Scientist: The target is a GNAT family protein from Stenotrophomonas: MQRSQLQYDNDRLLLGTFDADGILLDQLNVRLDCAHARSAELHWLHTVGCAQQRQLQATLRALCPFLFEQVGLRRVYSMLAPDASAQIVDTLHSIGFKQEGVLRDHHLDEAGWQDRQLYALTAPAWLQRQSAEN

The starting minibinder is: SVLYHLIMFQVKYKGKPGYLVPAFETDEDDNVELLGIYLYAEDSKEPVREFTSEELKEEKEKGYFN

In silico complex, binder last:
């Protein structure tokens, strides 16, 4: 299927955001699920001192057309810790992500089992948003 | 300020993890030109080295990307 044509050796796509001087500001790991699911998880990877809301928003705005139009995904999603910053949540909402639920005892950390919040954006919702705004 | 979104390739160069980032530009005739291939250390914001295509090929032949 189309997924195998977009990957070299694994099911990950790594995207970097750079300024005009070539400074790496942020990076995003996209983990593609199996081909017939047509979905992917956005996993946040930050290089040193990065996490600015504007940089994340710009990255998602560039990434979504690629993922939905070129890769052909039906949905993209992210699972946030309960203490995820309001800036990250606001950024997801600004792109059109919606919370779909809470995954109980989904992540084990140093304090024990933690819930995670599931945020997702589907291709129809993204396309509808593009038509209404631009 | 202008932001660029580029695909990065995870590599191991001389035993150290990092990323290779090819950078391209498009001229006025829509020709794509390679500006350079930049190596970033895993925990660095700045490129630590630049390669031409020929230099990268030579480094690969020397086994430095194992």

Colleague: All structures here are computed rather than measured, as is every judgment of whether binding rises, falls or holds.

Scientist: The first step puts tryptophan in place of the binder's loop residue Val2. Does the prediction say it helps or harms?

Colleague: The starting design has no reliable placement on the target, so Val2 has no known partners. Tryptophan is predicted to harm binding. The variant can't be placed either, leaving no contacts to explain why.

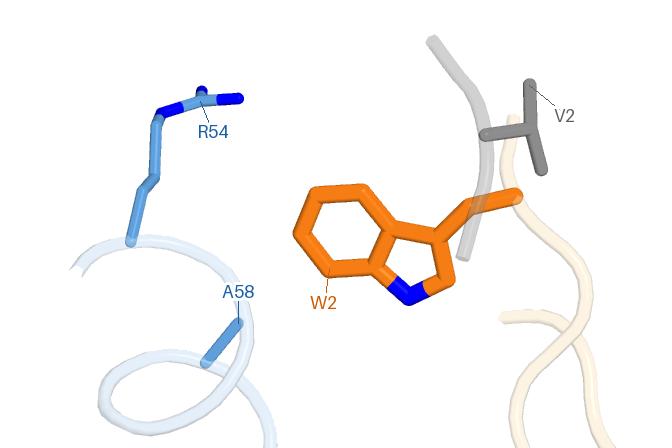
Tryptophan in place of Val2 near target Arg54 and Ala58, with the old side chain gray, the new one orange and target residues blue. Here and below, any dashes link polar atoms that lie close in one sampled model; the discussion ignores those that don't recur across predictions.

Scientist: Were the binder to carry alanine in place of Val2, alanine in place of Lys45 and aspartate in place of Glu46, all loop positions without known contacts, how would it fare?

Colleague: Likely worse than the incumbent, our best design so far. Its position stays uncertain, and the three effects can't be separated.

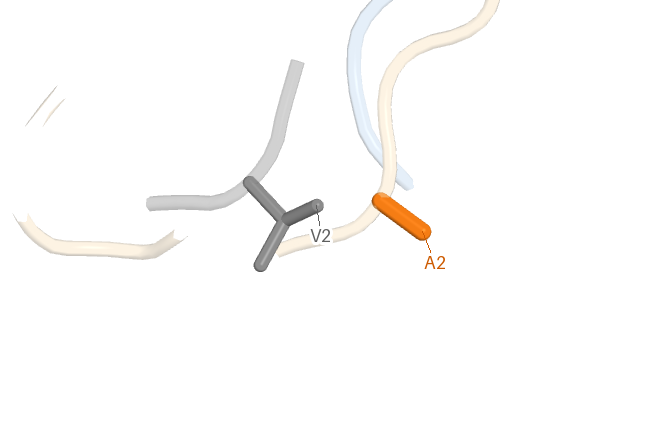
Alanine in place of Val2, with no target residue close enough to draw.

Scientist: Is aspartate in place of His5, on the binder's first strand and also without known partners, expected to enhance or reduce affinity?

Colleague: Expected to reduce it. No dependable complex emerges. Aspartate generally suits strands poorly, which might contribute.

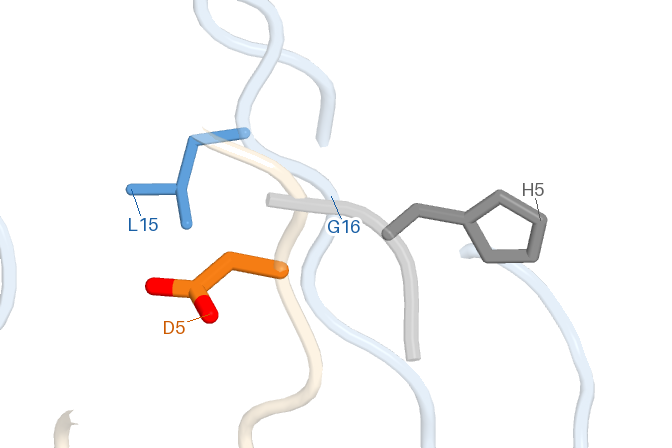
Aspartate in place of His5 near target Leu15 and Gly16, with the old binder laid onto the new pose.

Scientist: What about phenylalanine in place of Tyr4, tyrosine in place of His5 and, on the second strand, isoleucine in place of Tyr19? None has established contacts.

Colleague: Together they lower predicted binding. These side chains suit strands, yet the binder still finds no convincing site.

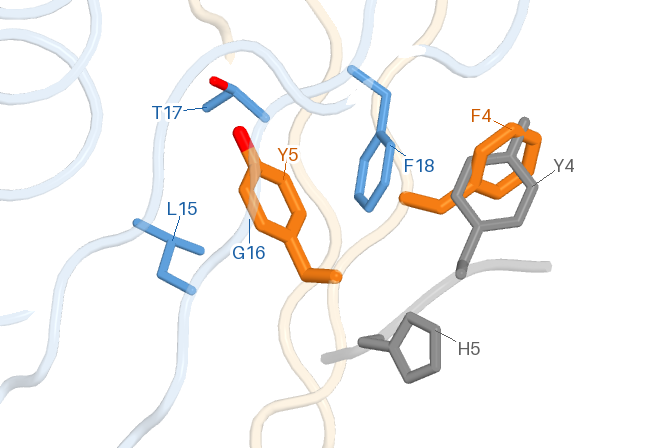
Phenylalanine in place of Tyr4 and tyrosine in place of His5 near target Leu15 to Phe18, with the old binder laid onto the new pose.

Scientist: Does alanine in place of Met8, another first-strand residue with no assigned partner, help or harm?

Colleague: It harms, in the prediction. Alanine offers less hydrophobic surface, but without a trustworthy complex that explanation is a guess.

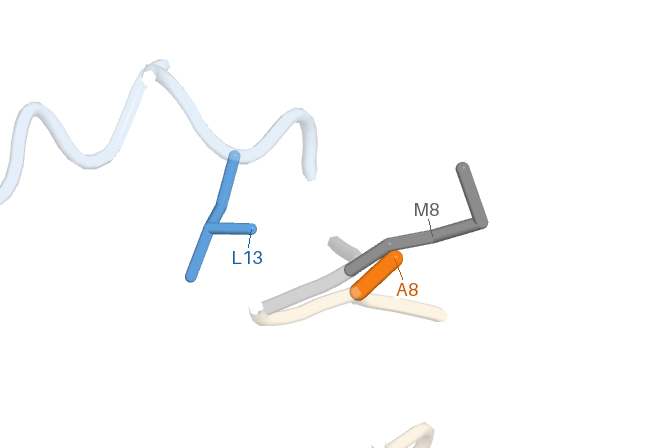
Alanine in place of Met8 near target Leu13, with the old binder laid onto the new pose.

Scientist: How would the binder fare with glutamine in place of Tyr4, glutamate in place of Leu6 and, on the third strand, threonine in place of Tyr40? Again, we know no contacts.

Colleague: Likely worse than the incumbent. Large hydrophobic side chains give way to more polar ones, and the docking remains unresolved, so the cause is unclear.

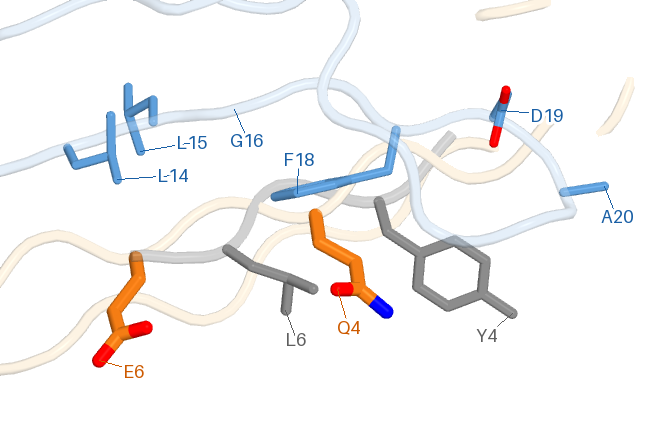
Glutamine in place of Tyr4 and glutamate in place of Leu6 near target Leu14, Gly16, Phe18 and Ala20.

Scientist: And phenylalanine alone in place of Leu6, whose partners are still unknown?

Colleague: Expected to enhance affinity greatly, and this becomes the incumbent. The binder now has a credible position, its first strand paired with a target strand. Binder Phe6 makes a backbone hydrogen bond with target Gly16 and rests against target Phe18. Phenylalanine favors strands more than leucine does, so it may steady the pairing while covering that ring.

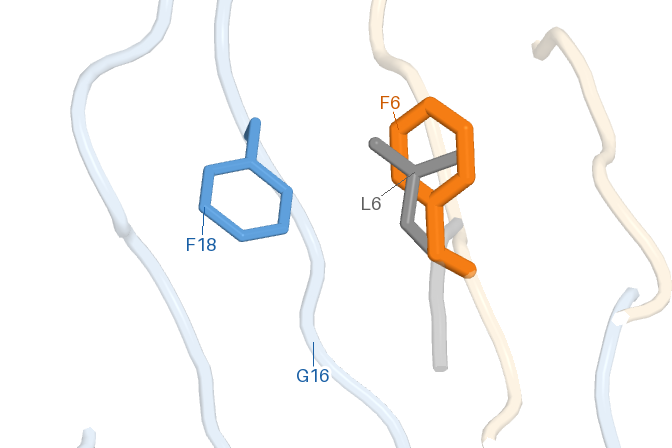
Phenylalanine in place of Leu6, beside target Gly16 and Phe18.

Scientist: On that design, does arginine in place of Lys12, a first-strand residue with no lasting target contact, raise, lower or preserve binding?

Colleague: It roughly preserves predicted binding, and the incumbent stays. Arginine finds no regular partner either, so keeping the charge here probably changes little.

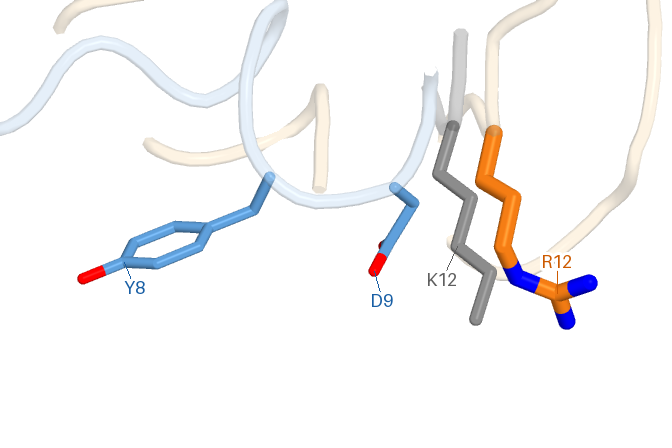
Arginine in place of Lys12, near target Tyr8 and Asp9.

Scientist: Binder Tyr4 pairs its backbone with target Phe18 and leans on target Ala20. Does tryptophan in place of Tyr4 help or harm?

Colleague: It is predicted to harm badly. The binder loses its defined position. Perhaps the larger ring fits poorly beside Ala20 and disturbs the strand pairing.

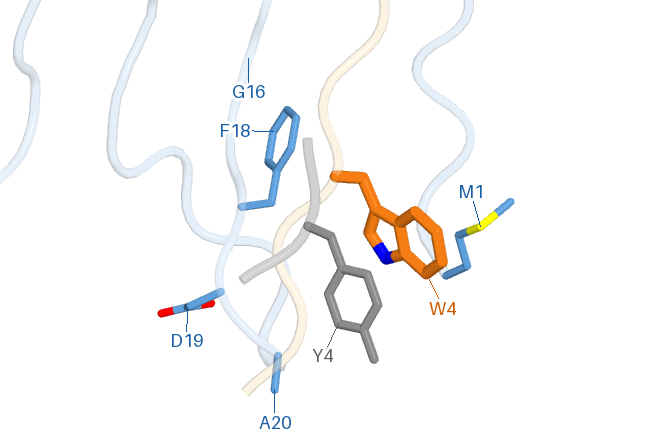
Tryptophan in place of Tyr4, near target Phe18, Asp19 and Ala20.

Scientist: How would asparagine in place of Tyr4 fare, given those same contacts?

Colleague: Likely far worse than the incumbent, again with no reliable complex. Asparagine is small, polar and a weak strand former. Since both larger and smaller replacements lose, I infer that tyrosine's shape suits this spot.

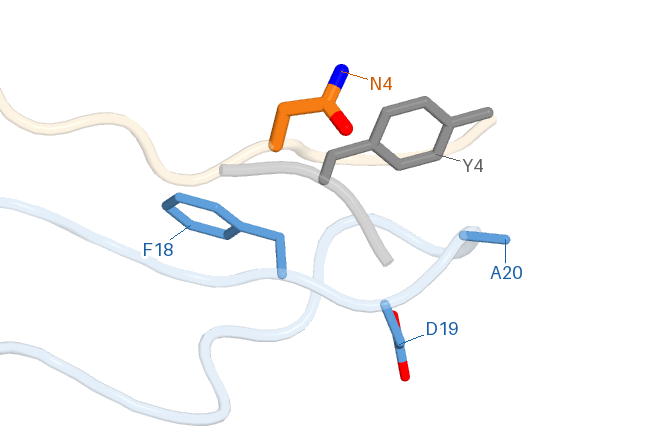
Asparagine in place of Tyr4 near target Phe18, Asp19 and Ala20, laid onto the earlier design's pose.

Scientist: Next come isoleucine in place of Phe9, arginine in place of Gln10 and isoleucine in place of Lys60. What do the old residues touch, and what is expected?

Colleague: Phe9, on the first strand, nestles among target Leu6, Leu13, Leu32, Phe66 and Val71. Gln10 pairs its backbone with target Arg12. Lys60, in the binder's helix, touches target Leu6 and hydrogen-bonds to target Gln70.

The combination is expected to reduce affinity sharply. Ile9 loses target Leu6 and Val71 while gaining Tyr8. Arg10 pairs with target Asp9 instead and forms a salt bridge to it. Ile60 touches target Gln5 and Leu6, but its side chain cannot hydrogen-bond. Binder Ile7 and Leu20 also leave target Phe66. The salt bridge apparently can't offset those losses, though no single substitution can be blamed.

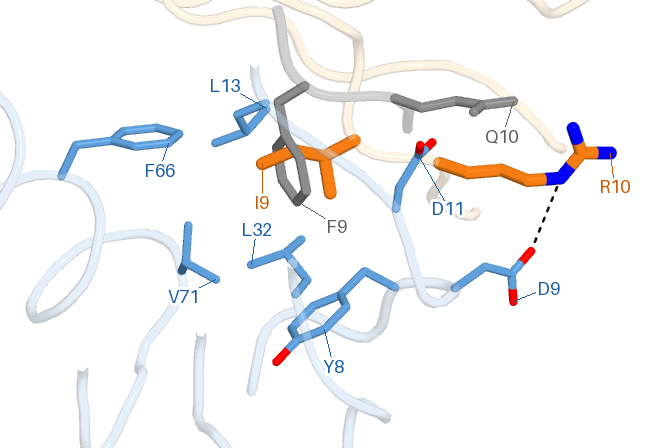
Isoleucine in place of Phe9 and arginine in place of Gln10, near target Tyr8, Asp9, Leu13, Phe66 and Val71.

Scientist: What does arginine alone in place of Phe9 do in that hydrophobic cluster?

Colleague: It lowers predicted binding greatly, and the binder can no longer be placed with confidence. Burying a charge among those nonpolar side chains is probably too costly.

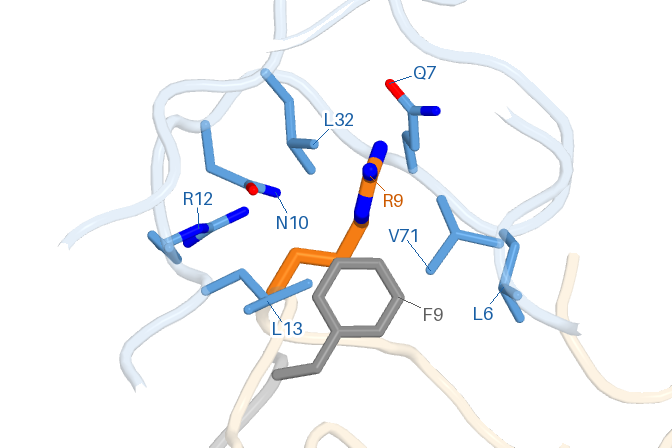
Arginine in place of Phe9 near target Leu13, Leu32 and Val71, laid onto the earlier design's pose.

Scientist: Binder Leu3 touches target Gln55, Met8 pairs its backbone with target Leu14, and the helix residue Leu56 lies against target Gln70. Do lysine in place of Leu3, isoleucine in place of Met8 and methionine in place of Leu56 help or harm?

Colleague: They harm predicted binding severely, leaving no dependable pose. Lysine adds charge where leucine supplied packing, but any of the three could be responsible.

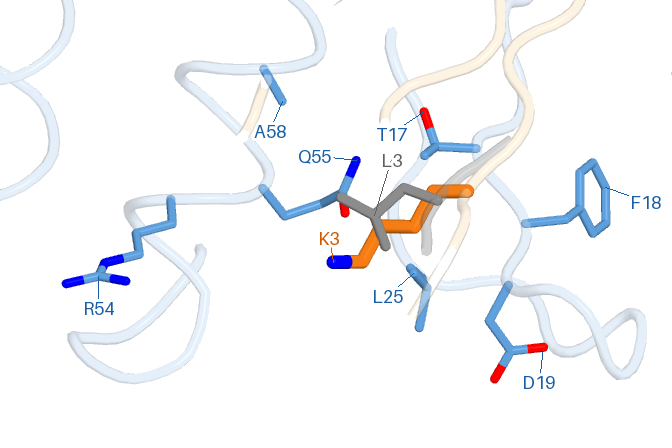
Lysine in place of Leu3, near target Thr17, Arg54, Gln55 and Ala58.

Scientist: Suppose we put valine in place of Phe6, leucine in place of Met8 and methionine in place of Phe9. The old residues meet target Gly16 and Phe18, Leu14, and the hydrophobic cluster, respectively. How would that fare?

Colleague: Likely better than the incumbent, and all three carry forward. Val6 keeps the Gly16 bond and Phe18 contact, so a ring isn't required there. Leu8 keeps the Leu14 bond. Met9 touches target Leu13, Phe66 and Val71, giving up Leu6 and Leu32. The contacts alone don't explain the gain. Valine's preference for strands or methionine's flexibility may contribute, but neither is isolated.

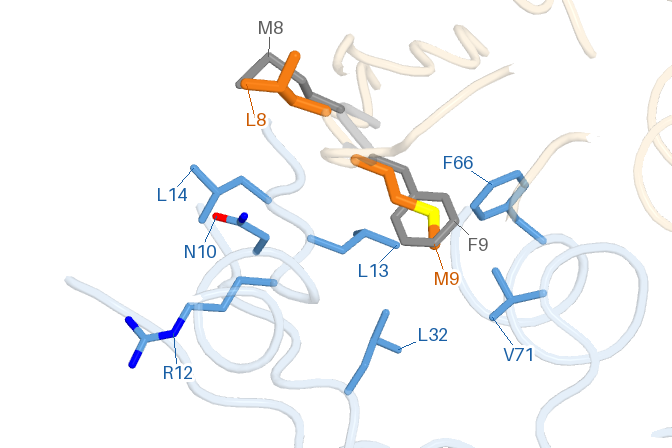
Leucine in place of Met8 and methionine in place of Phe9, near target Leu13, Leu14, Phe66 and Val71.

Scientist: Now binder Ile7 sits against target Leu13, Leu15 and Phe66, Leu56 touches target Gln70, and Lys60 bonds to the backbone of target Gln70 and Val71. What is expected from arginine in place of Ile7, glutamine in place of Leu56 and tyrosine in place of Lys60?

Colleague: A steep reduction in predicted affinity, with no credible complex. Arginine would bring charge into a greasy patch, and tyrosine lacks lysine's amino group for bonding to backbone oxygens. These are plausible causes, but their shares are unknown.

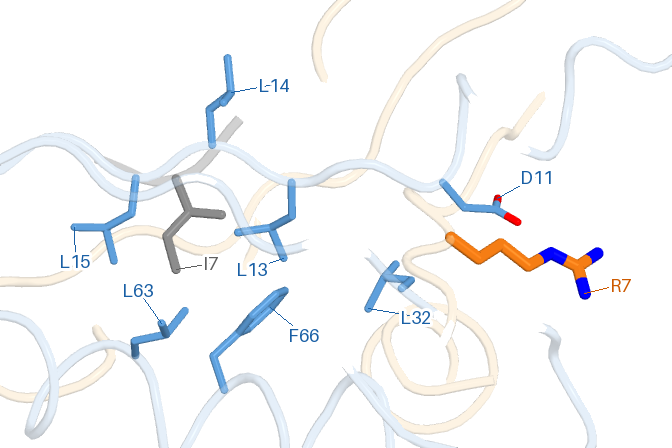
Arginine in place of Ile7 near target Leu13, Leu15 and Phe66, laid onto the earlier design's pose.

Scientist: Then take isoleucine in place of Leu3, threonine in place of Ile7 and methionine in place of Lys57. Leu3 now touches target Thr17 and Gln55, Ile7 has that same patch, and Lys57, in the helix, touches target Gln70. Is binding raised, lowered or preserved?

Colleague: Lowered greatly, by prediction, and the placement becomes uncertain. Both variants with a polar residue at position 7 lose heavily, suggesting it needs a hydrophobic one, though each carries other substitutions.

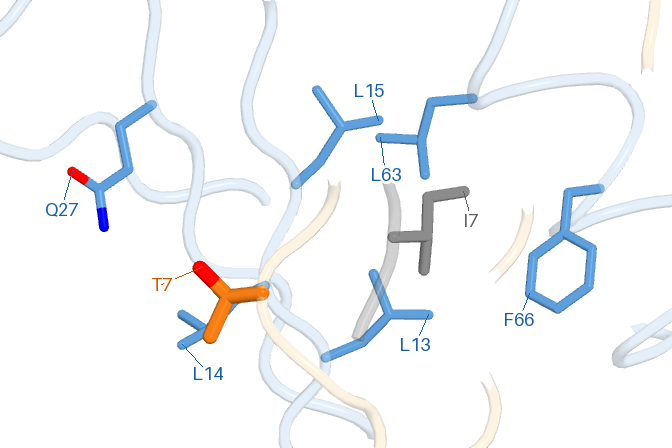
Threonine in place of Ile7 near target Leu13, Leu15 and Phe66, laid onto the earlier design's pose.

Scientist: Does isoleucine in place of Met9, which touches target Leu13, Phe66 and Val71, help or harm?

Colleague: It harms predicted binding. Ile9 keeps Leu13 and Phe66 but misses Val71, although binder Phe24 gains contact with Phe66. Isoleucine branches near the backbone and probably lacks the reach of methionine or phenylalanine.

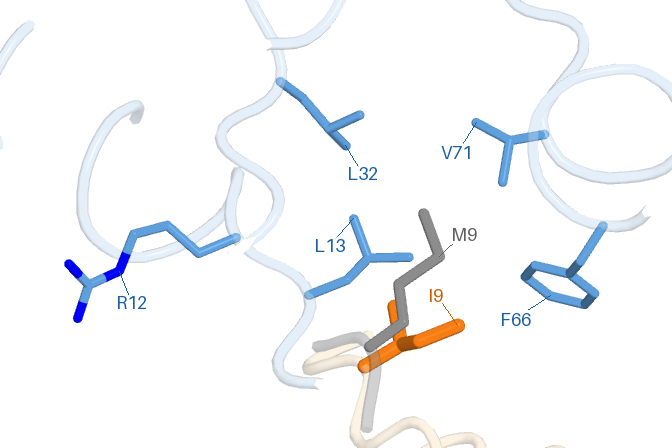
Isoleucine in place of Met9, near target Leu13, Phe66 and Val71.

Scientist: Binder Gln10 now only grazes target Asn10 and Arg12. How would arginine in place of Gln10 fare alone?

Colleague: Likely on par with the incumbent, which stays. Arginine merely brushes target Arg12, and the earlier salt bridge is absent. The position seems too peripheral for this swap to matter.

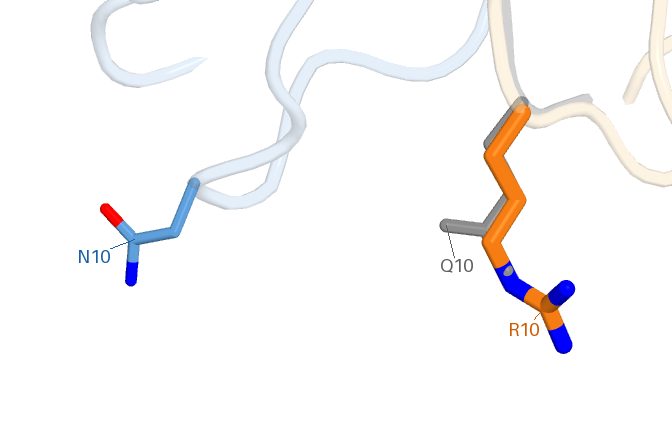
Arginine in place of Gln10, near target Asn10.

Scientist: Is arginine in place of Met9, against target Leu13, Phe66 and Val71, expected to enhance or reduce affinity?

Colleague: Expected to reduce it greatly. Arg9 holds no lasting contact, the binder shifts, and its Leu56, Lys57 and Lys60 all lose target Gln70. The patch probably rejects the charge, displacing the helix too.

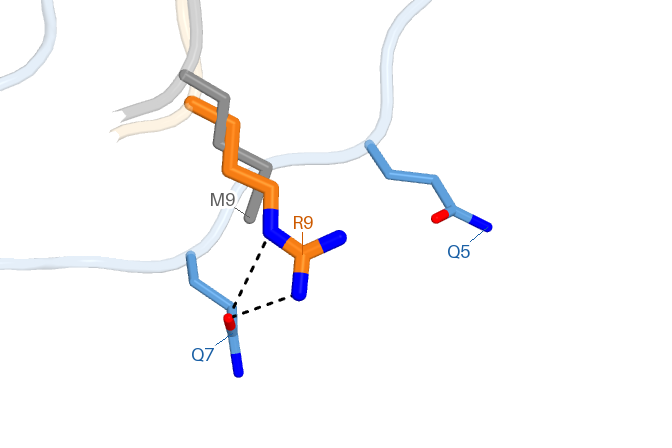
Arginine in place of Met9 near target Gln5 and Gln7, with the old binder laid onto the new pose.

Scientist: Which design is best overall?

Colleague: The one with valine in place of the original Leu6, leucine in place of Met8 and methionine in place of Phe9. It has a confidently modelled interface and far better predicted binding than the start.

Its sequence is: SVLYHVILMQVKYKGKPGYLVPAFETDEDDNVELLGIYLYAEDSKEPVREFTSEELKEEKEKGYFN

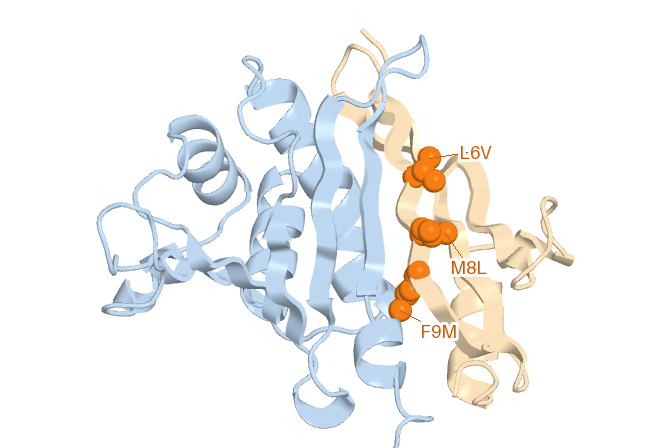
The final complex, with the target pale blue, the binder pale orange and side chains that differ from the start as orange spheres.

Scientist: So what does this target want from a binder?

Colleague: The predictions favor a strand whose positions 4, 6 and 8 pair with the backbone of target Phe18, Gly16 and Leu14. They favor tyrosine at 4, a hydrophobic strand former such as valine or phenylalanine at 6, and leucine or methionine at 8. Isoleucine at 7 and a long hydrophobic residue at 9 cover the patch formed by target Leu13, Leu15, Phe66 and Val71, while binder Leu20 and Pro22 also meet Phe66.

Around that core, binder Leu3 and His5 contact target Thr17, binder Asp30 forms a salt bridge with target Arg54, and the helix holds target Gln70 through Leu56, Lys57 and Lys60. None of these is changed alone in a well-placed design, so their importance is less certain. Positions 10 and 12 tolerate arginine. The predictions argue against tryptophan or asparagine at 4, arginine or isoleucine at 9 and, more tentatively, polar residues at 7 or losing lysine's hydrogen bonds at 60.